# Substitutions in a minibinder against COQ4

The target is ubiquinone biosynthesis protein COQ4 from Bacteroidota, possibly a single domain of it.

Target sequence: MKNIRKRIMTYLAHEIALPYFRLMRKGYKFPYTVKQLQRFPDGTVGKELFHFFMNNKLDMLPYYEKHDIKHVVLGYPPTEEGEVSLQCFMLANGRITFPVLFSVMVGLIIMPDKWNVFSKAWKRGRTTHSLKNLDWFGLVPQQLNIVTNKIFQP

Starting binder sequence: SEEEEDEAIAEETEERFRELLSEGFTMKESLLRLLNEDPRDLYTFLRVESERVGFDFDAYAEDVGGSKREVALRYINQLEKRASSFFGSFFLDN

Computed backbone of the complex, before any changes:
Amino acid sequence: MKNIRKRIMTYLAHEIALPYFRLMRKGYKFPYTVKQLQRFPDGTVGKELFHFFMNNKLDMLPYYEKHDIKHVVLGYPPTEEGEVSLQCFMLANGRITFPVLFSVMVGLIIMPDKWNVFSKAWKRGRTTHSLKNLDWFGLVPQQLNIVTNKIFQP
Amino acid sequence: SEEEEDEAIAEETEERFRELLSEGFTMKESLLRLLNEDPRDLYTFLRVESERVGFDFDAYAEDVGGSKREVALRYINQLEKRASSFFGSFFLDN
């Protein structure tokens, strides 16, 4: 059975997002390889990021490193629902950029049955201290529980 | 010289890639056609492009192992995993 929705989404991602992504090539260089992540102590963001790659059968790729750290720290899975939830969180937390707005808009349109989930992520983002100046790459050597306690502390 | 040759190969491969996209092929279909046409040129294209943003492609290739064809194929499949989730990490670097 053809998945026409998947084909349309892939086309849109390539034709709209990839050129936009390349224009924003000020990508922060991620200083670690996957083997280096594996060597971090248990409970660190770095070790959990390694587990994230292994558990989800994902390779670490250029341009995706910061986003993958957000998955680990914020606790949203790399599913379509989880990705939209992550962007809802970031939008409500104050990250107002074209990629975030576009992802939320499309997610609301194509997944109306998940609005409760997205609303929960939005509310969580609204009640979280601003992460605008957070150094996501700098979290890698830190203990995840300490990071999340600090971030989500009322 | 070798660096100039790699940049020239990457530029020619990018032009071919864009031609395939303009003909209506998806990203994956286009990359797989490039892989079949010249796996070494595709490998060079992927390496040059990823290293522009500081990605250590040689470390990636060493971890994957195997031939340049096998590394490029793995990379294409991983890109497809990311691209097929429209809401995924592709939109994050802002």
């Amino acid at each position: 059975m053809k998945n026409i929705r998947k084909r349309i989404m892939t086309y849109l991602a390539h034709e709209i997002a990839l050129p936009y992504f390349r224009l924003m090539r000020k990508g922060y260089k991620f200083p670690y390889t996957v083997k280096q992540l594996q060597r971090f102590p248990d409970g660190t963001v770095g070790k959990e990021l390694f587990h994230f790659f292994m558990n989800n059968k994902l390779d670490m790729l250029p341009y995706y490193e910061k986003h993958d750290i957000k998955h680990v720290v914020l606790g949203y899975p790399p599913t379509e629902e989880g990705e939209v939830s992550l962007q809802c969180f970031m939008l409500a937390n104050g990250r107002i950029t074209f990629p975030v707005l576009f992802s939320v808009m499309v997610g609301l349109i194509i997944m109306p049955d998940k609005w409760n989930v997205f609303s929960k992520a939005w509310k969580r983002g609204r009640t979280t201290h601003s992460l605008k100046n957070l150094d996501w790459f700098g979290l890698v050597p830190q203990q995840l529980n300490i990071v999340t306690n600090k971030i989500f502390q009322p | 010289s070798e660096e100039e040759e790699d940049e020239a190969i990457a530029e020619e491969t990018e032009e071919r890639f864009r031609e395939l996209l303009s003909e209506g092929f998806t990203m994956k279909e286009s990359l797989l056609r490039l892989l079949n046409e010249d796996p070494r040129d595709l490998y060079t294209f992927l390496r040059v492009e990823s290293e522009r943003v500081g990605f250590d492609f040689d470390a990636y290739a060493e971890d994957v192992g195997g031939s340049k064809r096998e590394v490029a194929l793995r990379y294409i499949n991983q890109l497809e995993k990311r691209a097929s989730s429209f809401f995924g990490s592709f939109f994050l670097d802002n």

All structures here are computed, and all outcomes are predictions from the modelled interface rather than measurements.

## Mutant 1

The binder changes Ala83 to Met in helix 5 and Asp93 to Asn in its C-terminal tail. Ala83 has no stable contact, while Asp93 grazes target Tyr63, Lys66 and Arg95.

Relative to the starting design, predicted binding improves, and this mutant becomes the template. The binder shifts: Met83 reaches target Tyr20, and Asn93 hydrogen-bonds to target Tyr28 and the Tyr63 backbone. Added hydrophobic contact and polar pairing may both contribute.

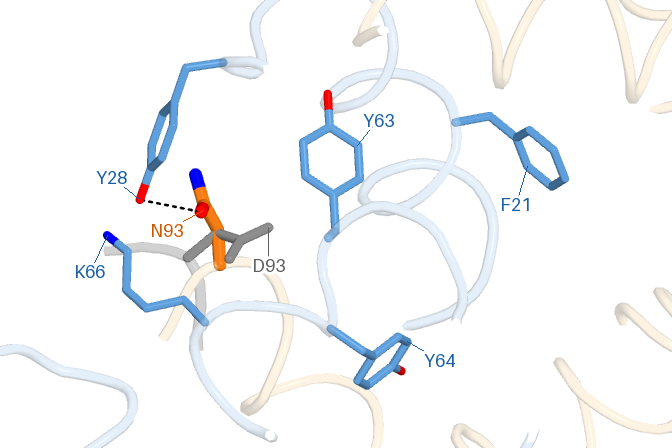
Asp93 to Asn near target Tyr28 and Tyr63, with the old side chain gray, the new one orange and target residues blue. These views use one predicted model apiece and draw its polar contacts as dashes; only those that persist from model to model count as bonds in the text.

## Mutant 2

Helix 5 takes Glu80 to Asp and Ser84 to Gly, at positions without stable contacts. The tail takes Leu92 to Ala, where leucine lies against target Tyr20 and Tyr64.

For binding, the set is predicted to be detrimental. Ala92 keeps both neighbors and adds target Tyr63, but probably buries less surface. Gly84, still without a partner, may loosen the helix.

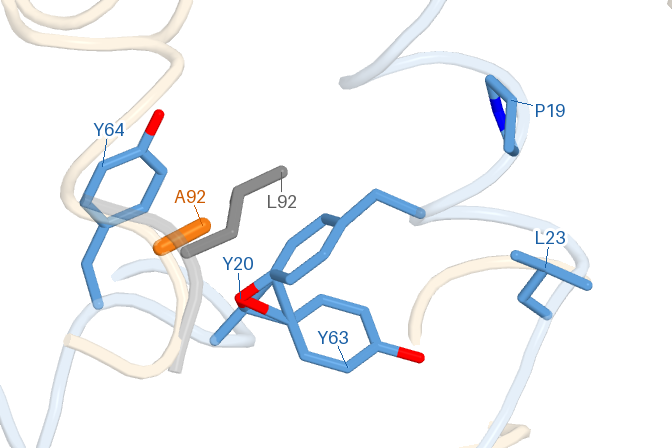
Leu92 to Ala beside target Tyr20, Tyr63 and Tyr64.

## Mutant 3

Helix 3 takes Leu46 to Val and Val53 to Leu, and the following loop Asp56 to Gln. Leu46 touches target Phe21, Val53 meets target Met24 and Tyr63, and Asp56 brushes target Thr33.

Compared with the template, the modelled changes seem to disfavor complex formation. Gln56 settles against Thr33 and Leu53 trades Met24 for target Pro62, but the binder moves and Val46 misses Phe21. Binder Phe17 and Phe45 also leave that ring, suggesting a disrupted hydrophobic cluster.

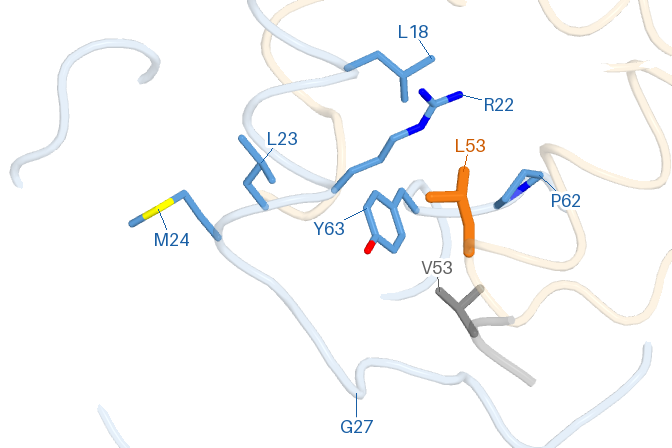
Val53 to Leu among target Met24, Pro62 and Tyr63.

## Mutant 4

The substitutions are Arg18 to Glu in helix 1, and Glu49 to Lys and Val53 to Ala in helix 3. Arg18 touches target Leu18 near the like-charged target Arg22. Glu49 skims target Phe21, Met24 and Arg25, while Val53 contacts Met24 and Tyr63.

The prediction is that binding goes up, making this the template. Glu18 forms a salt bridge with Arg22, Lys49 hydrogen-bonds to the Phe21 backbone, and Ala53 retains Tyr63. Turning repulsion into attraction is a plausible cause, though it is not tested alone. Binder Glu80 also gains a hydrogen bond to target His14.

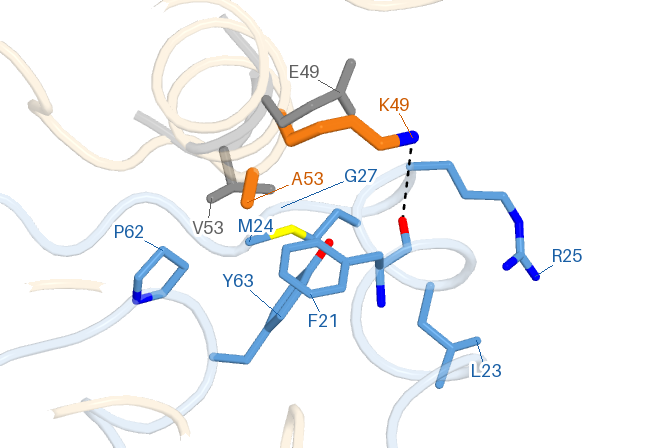
Val53 to Ala and Glu49 to Lys near target Phe21, Met24 and Tyr63.

## Mutant 5

The tail takes Phe86 to Gln and Phe91 to Val. Phe86 contacts target Met9, Leu12, Phe102 and Val106; Phe91 contacts target His67, Glu83 and Gln87.

Predicted binding stays about level, so the template stands. Gln86 hydrogen-bonds to target Glu83, and Val91 meets target Tyr63, Tyr64 and His67. New partners may offset the lost aromatic surface.

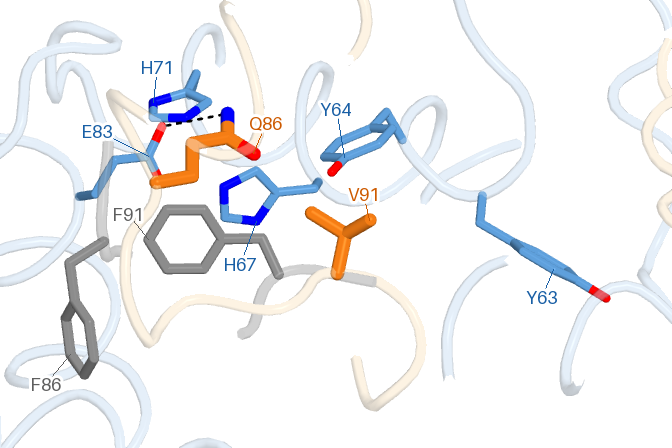
Phe86 to Gln and Phe91 to Val near target His67 and Glu83, with the old binder superimposed on the new pose.

## Mutant 6

Here the tail takes Phe86 to Leu and Phe87 to Trp. Phe86 occupies the hydrophobic patch around target Val106, and Phe87 touches target Met9, Glu80, Glu83, Val84, Ser103 and Val106.

The pair is computed to be neutral for binding and is not kept. Leu86 retains Leu12 and Val106, while Trp87 covers much of the old footprint. This surface seems to accept different hydrophobic shapes.

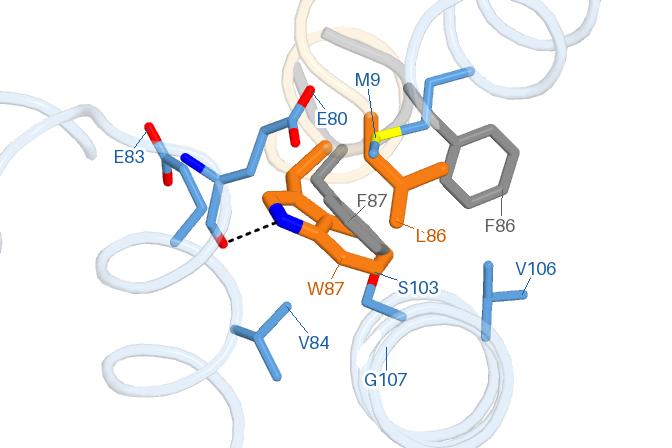
Phe87 to Trp and Phe86 to Leu near target Glu83, Val84 and Val106.

## Mutant 7

This mutant combines Glu14 to Ala (helix 1), Phe55 to Asp (loop) and Met83 to Ile (helix 5). Glu14 grazes target Phe21, Phe55 covers target Met60, Leu61 and Pro62, and Met83 touches target Tyr20.

In the model, these changes strongly disfavor the complex. The binder shifts, Asp55 keeps only Pro62, and Ala14 and Ile83 lack stable partners. A charge on a hydrophobic patch is likely costly, as may be losing methionine's reach.

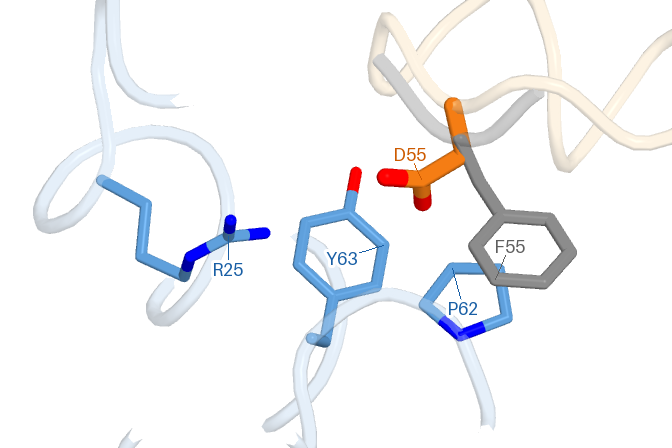
Phe55 to Asp by target Pro62 and Tyr63, with the old binder overlaid on the new pose.

## Mutant 8

Ala59 to Glu alters a helix 4 residue touching target Thr33. Phe86 to Tyr adds a hydroxyl to the tail ring beside target Phe102 and Val106.

The computed verdict is that binding is down. Glu59 hydrogen-bonds to Thr33, while Tyr86 keeps Val106 and gains target Ile110 but leaves Met9, Leu12 and Phe102. Since position 86 has tolerated other departures, these contacts do not clearly explain the decline.

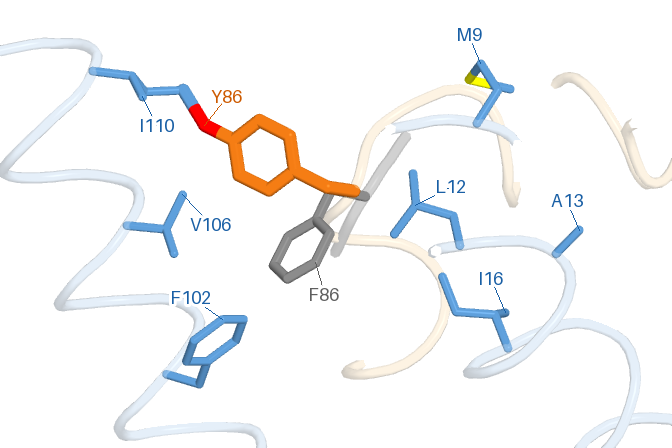
Phe86 to Tyr among target Phe102, Val106 and Ile110.

## Mutant 9

Helix 4 takes Tyr60 to Leu and Asp63 to Pro; helix 5 takes Lys81 to Arg. Tyr60 hydrogen-bonds to target Asp59, and Asp63 brushes target Lys35. Lys81 bonds to the target Lys57 backbone and leans on Leu58.

Against the template, predicted binding deteriorates sharply. Leu60 touches Asp59 but cannot supply the hydrogen bond, Arg81 keeps Lys57 but loses Leu58, and the partnerless Pro63 may distort its helix.

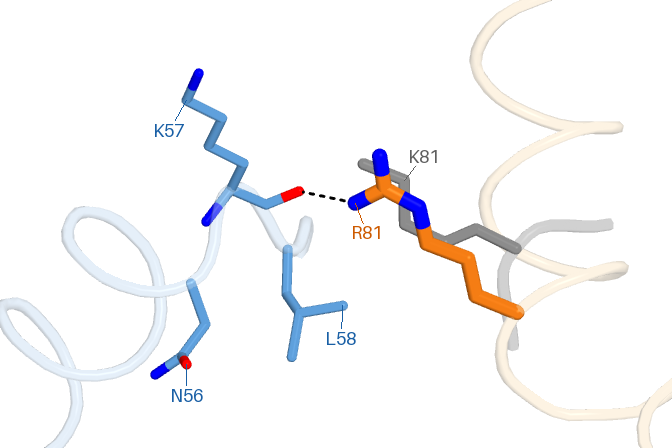
Lys81 to Arg beside target Lys57 and Leu58.

## Mutant 10

Leu46 to Met changes helix 3 where it touches target Phe21. Asn93 to Phe changes the tail residue that lies against target Tyr63 and pairs with its backbone.

For binding, the predicted effect is neutral, and the template remains. Met46 loses Phe21, while Phe93 relocates to target Ile16 and Pro99. The new hydrophobic contact may balance the losses.

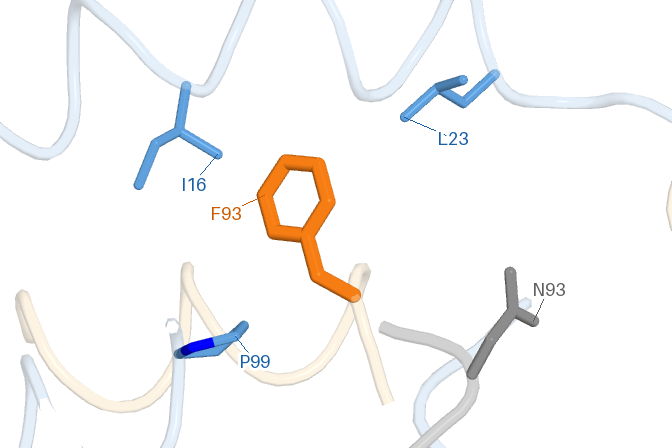
Asn93 to Phe near target Ile16 and Pro99, with the old binder superimposed on the new pose.

## Mutant 11

Helix 5 takes Tyr75 to Trp and Arg82 to Val. Tyr75 rests on target Leu61 and Pro62. Arg82 lies against target Leu58 and Tyr64, hydrogen-bonds to the Asp59 backbone and forms a salt bridge with Asp68.

The pair is predicted to disfavor complex formation heavily, and no reliable binding arrangement emerges. Valine cannot reproduce arginine's polar network, and tryptophan may add crowding.

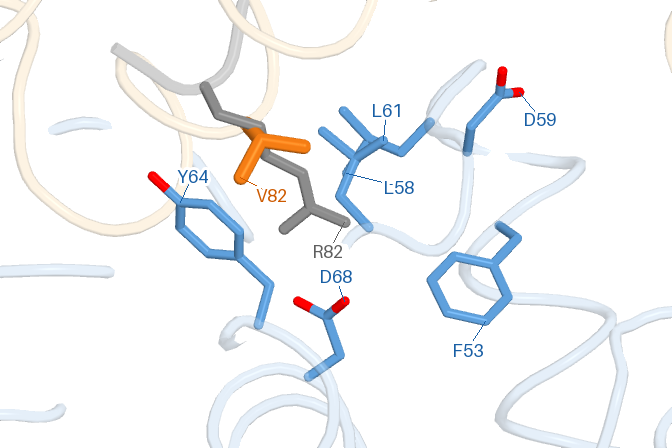
Arg82 to Val near target Asp59, Tyr64 and Asp68, with the mutant overlaid on the template's pose.

## Mutant 12

The substitutions are Met27 to Leu (helix 2), Glu80 to Asp (helix 5) and Asn94 to Asp (tail). Met27 touches target Ala17 and Phe21, Glu80 hydrogen-bonds to target His14, and Asn94 to target Arg95.

Predicted binding is flat, so nothing is carried forward. Asp94 gains a salt bridge with Arg95, perhaps compensating as Leu27 loses Phe21 and Asp80 loses His14.

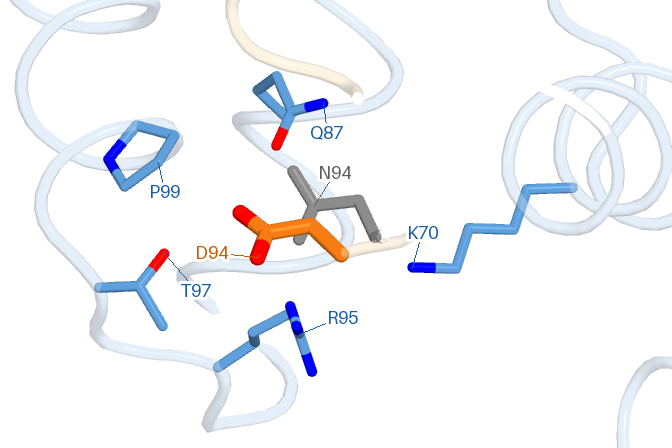
Asn94 to Asp near target Lys70 and Arg95.

## Mutant 13

Helix 5 takes Glu80 to Arg and Met83 to Phe, at residues touching target His14 and Tyr20 respectively. In the tail, Phe87 to Ser replaces the ring spanning target Val84, Ser103 and Val106.

Relative to the template, modelled binding deteriorates. Phe83 extends its contacts to target Ile16 and Ala17, but Arg80 finds no partner and Ser87 only skims target Glu80 and Glu83. Lost bulk at position 87 may outweigh the gain.

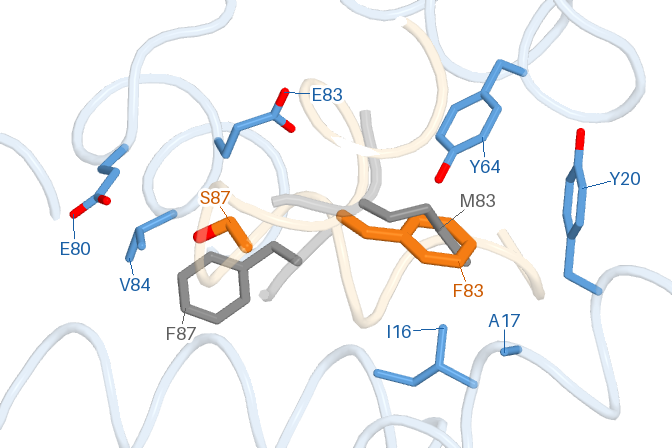
Phe87 to Ser and Met83 to Phe near target Ile16, Tyr20 and Glu83.

## Mutant 14

Asp63 to Val changes the helix 4 residue grazing target Lys35. Arg74 to Trp changes the helix 5 residue salt-bridged to target Asp59.

Together they are predicted to be highly detrimental to binding. Val63 has no stable contact, and Trp74 hydrogen-bonds to Asp59 without complementing its charge. Binder Gln78 also loses target Lys57 and Leu58, suggesting that the disturbance spreads along this target loop.

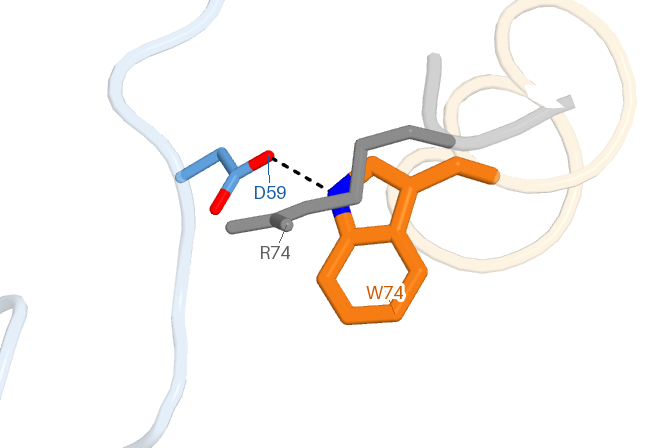
Arg74 to Trp beside target Asp59.

## Mutant 15

Helix 1 takes Glu14 to Val and Glu18 to Leu. Glu14 brushes target Phe21, and Glu18 pairs with target Arg22.

The modelled changes seem to disfavor the complex. Val14 makes no stable contact, and Leu18 trades the salt bridge for contact with target Leu18. Removing negative charge near Arg22 is a likely cost.

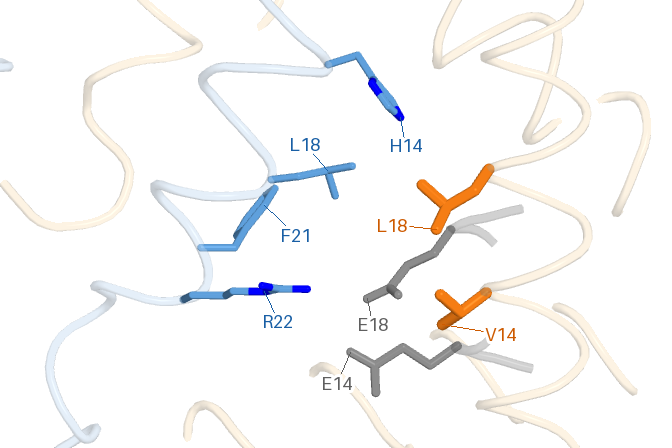
Glu18 to Leu and Glu14 to Val near target Leu18, Phe21 and Arg22.

## Mutant 16

This mutant carries Lys81 to Asn in helix 5 and Phe90 to Leu in the tail. Lys81 engages target Lys57 and Leu58; Phe90 spans target Ile16, Pro99 and Phe102.

By prediction, binding is down. Asn81 loses the backbone hydrogen bond and just grazes Leu58, while Leu90 keeps only Phe102. Both smaller side chains probably lack the necessary reach.

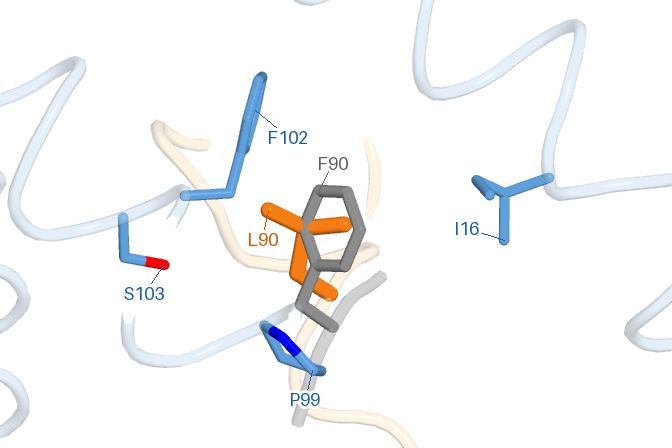
Phe90 to Leu among target Ile16, Pro99 and Phe102.

## Mutant 17

Arg82 to Leu replaces the helix 5 residue bonded to target Asp59 and Asp68. Phe87 to Trp enlarges the tail ring beside target Val84 and Val106.

Compared with the template, predicted binding deteriorates severely, and the model cannot place the binder reliably. Because Trp87 is tolerated in mutant 6, suspicion falls on losing Arg82, as in mutant 11.

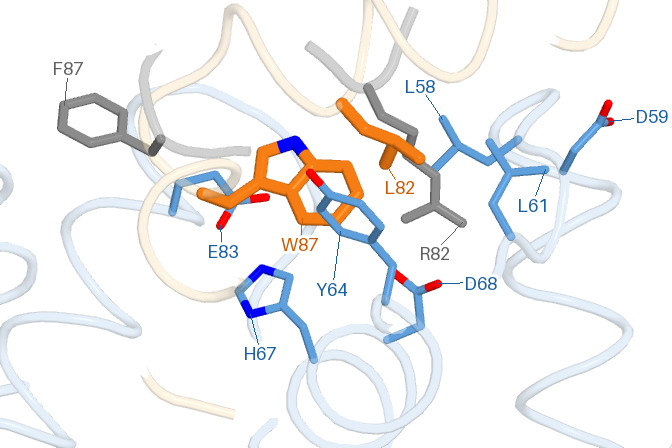
Phe87 to Trp and Arg82 to Leu near target Asp59, Asp68 and Glu83.

## Mutant 18

Helix 5 takes Tyr75 to Met, where tyrosine touches target Leu61 and Pro62. The tail takes Ser89 to Ala, against target Ile16.

The pair is predicted to be beneficial for binding and is kept. Met75 retains Leu61, Ala89 retains Ile16, and binder Phe86 exchanges target Phe102 for Glu80 and Ile110. Shedding hydroxyls beside hydrophobic partners may help, though neither substitution is isolated.

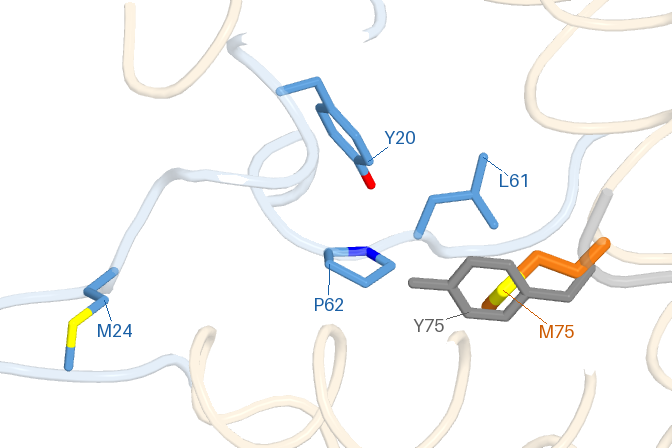
Tyr75 to Met beside target Leu61 and Pro62.

## The resulting design

Mutant 18 is the best overall, with a confidently modelled interface and far better predicted binding than the start. It carries Arg18 to Glu, Glu49 to Lys, Val53 to Ala, Tyr75 to Met, Ala83 to Met, Ser89 to Ala and Asp93 to Asn.

Final binder sequence: SEEEEDEAIAEETEERFEELLSEGFTMKESLLRLLNEDPRDLYTFLRVKSERAGFDFDAYAEDVGGSKREVALRMINQLEKRMSSFFGAFFLNN

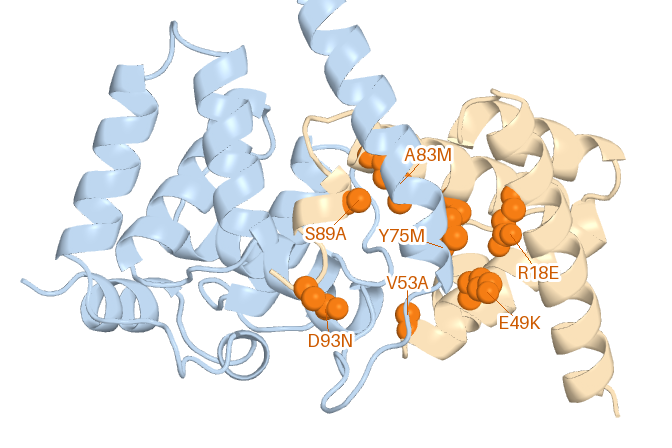
The final complex, with the target pale blue, the binder pale orange and side chains differing from the start as orange spheres.

## What the target wants

The predictions favor complementary charges: binder Arg82 facing target Asp68, Arg74 facing target Asp59, and Glu18 facing target Arg22. Binder Tyr60, Gln78 and Lys81 add hydrogen bonds along the target's Lys57–Asp59 loop.

Nearby, they favor hydrophobic side chains: binder Phe55 and Met75 on target Leu61, Met83 and Leu92 on target Tyr20, and Ala89 and Phe90 on target Ile16. Bulk seems useful at binder position 87 and a small residue suits 53, while 86, 91 and 93 appear more permissive.

The changes to avoid, judging from combined substitutions, are removing either arginine, placing a charge at 55, putting proline in helix 4 and shrinking the large hydrophobic residues at 87, 90 and 92.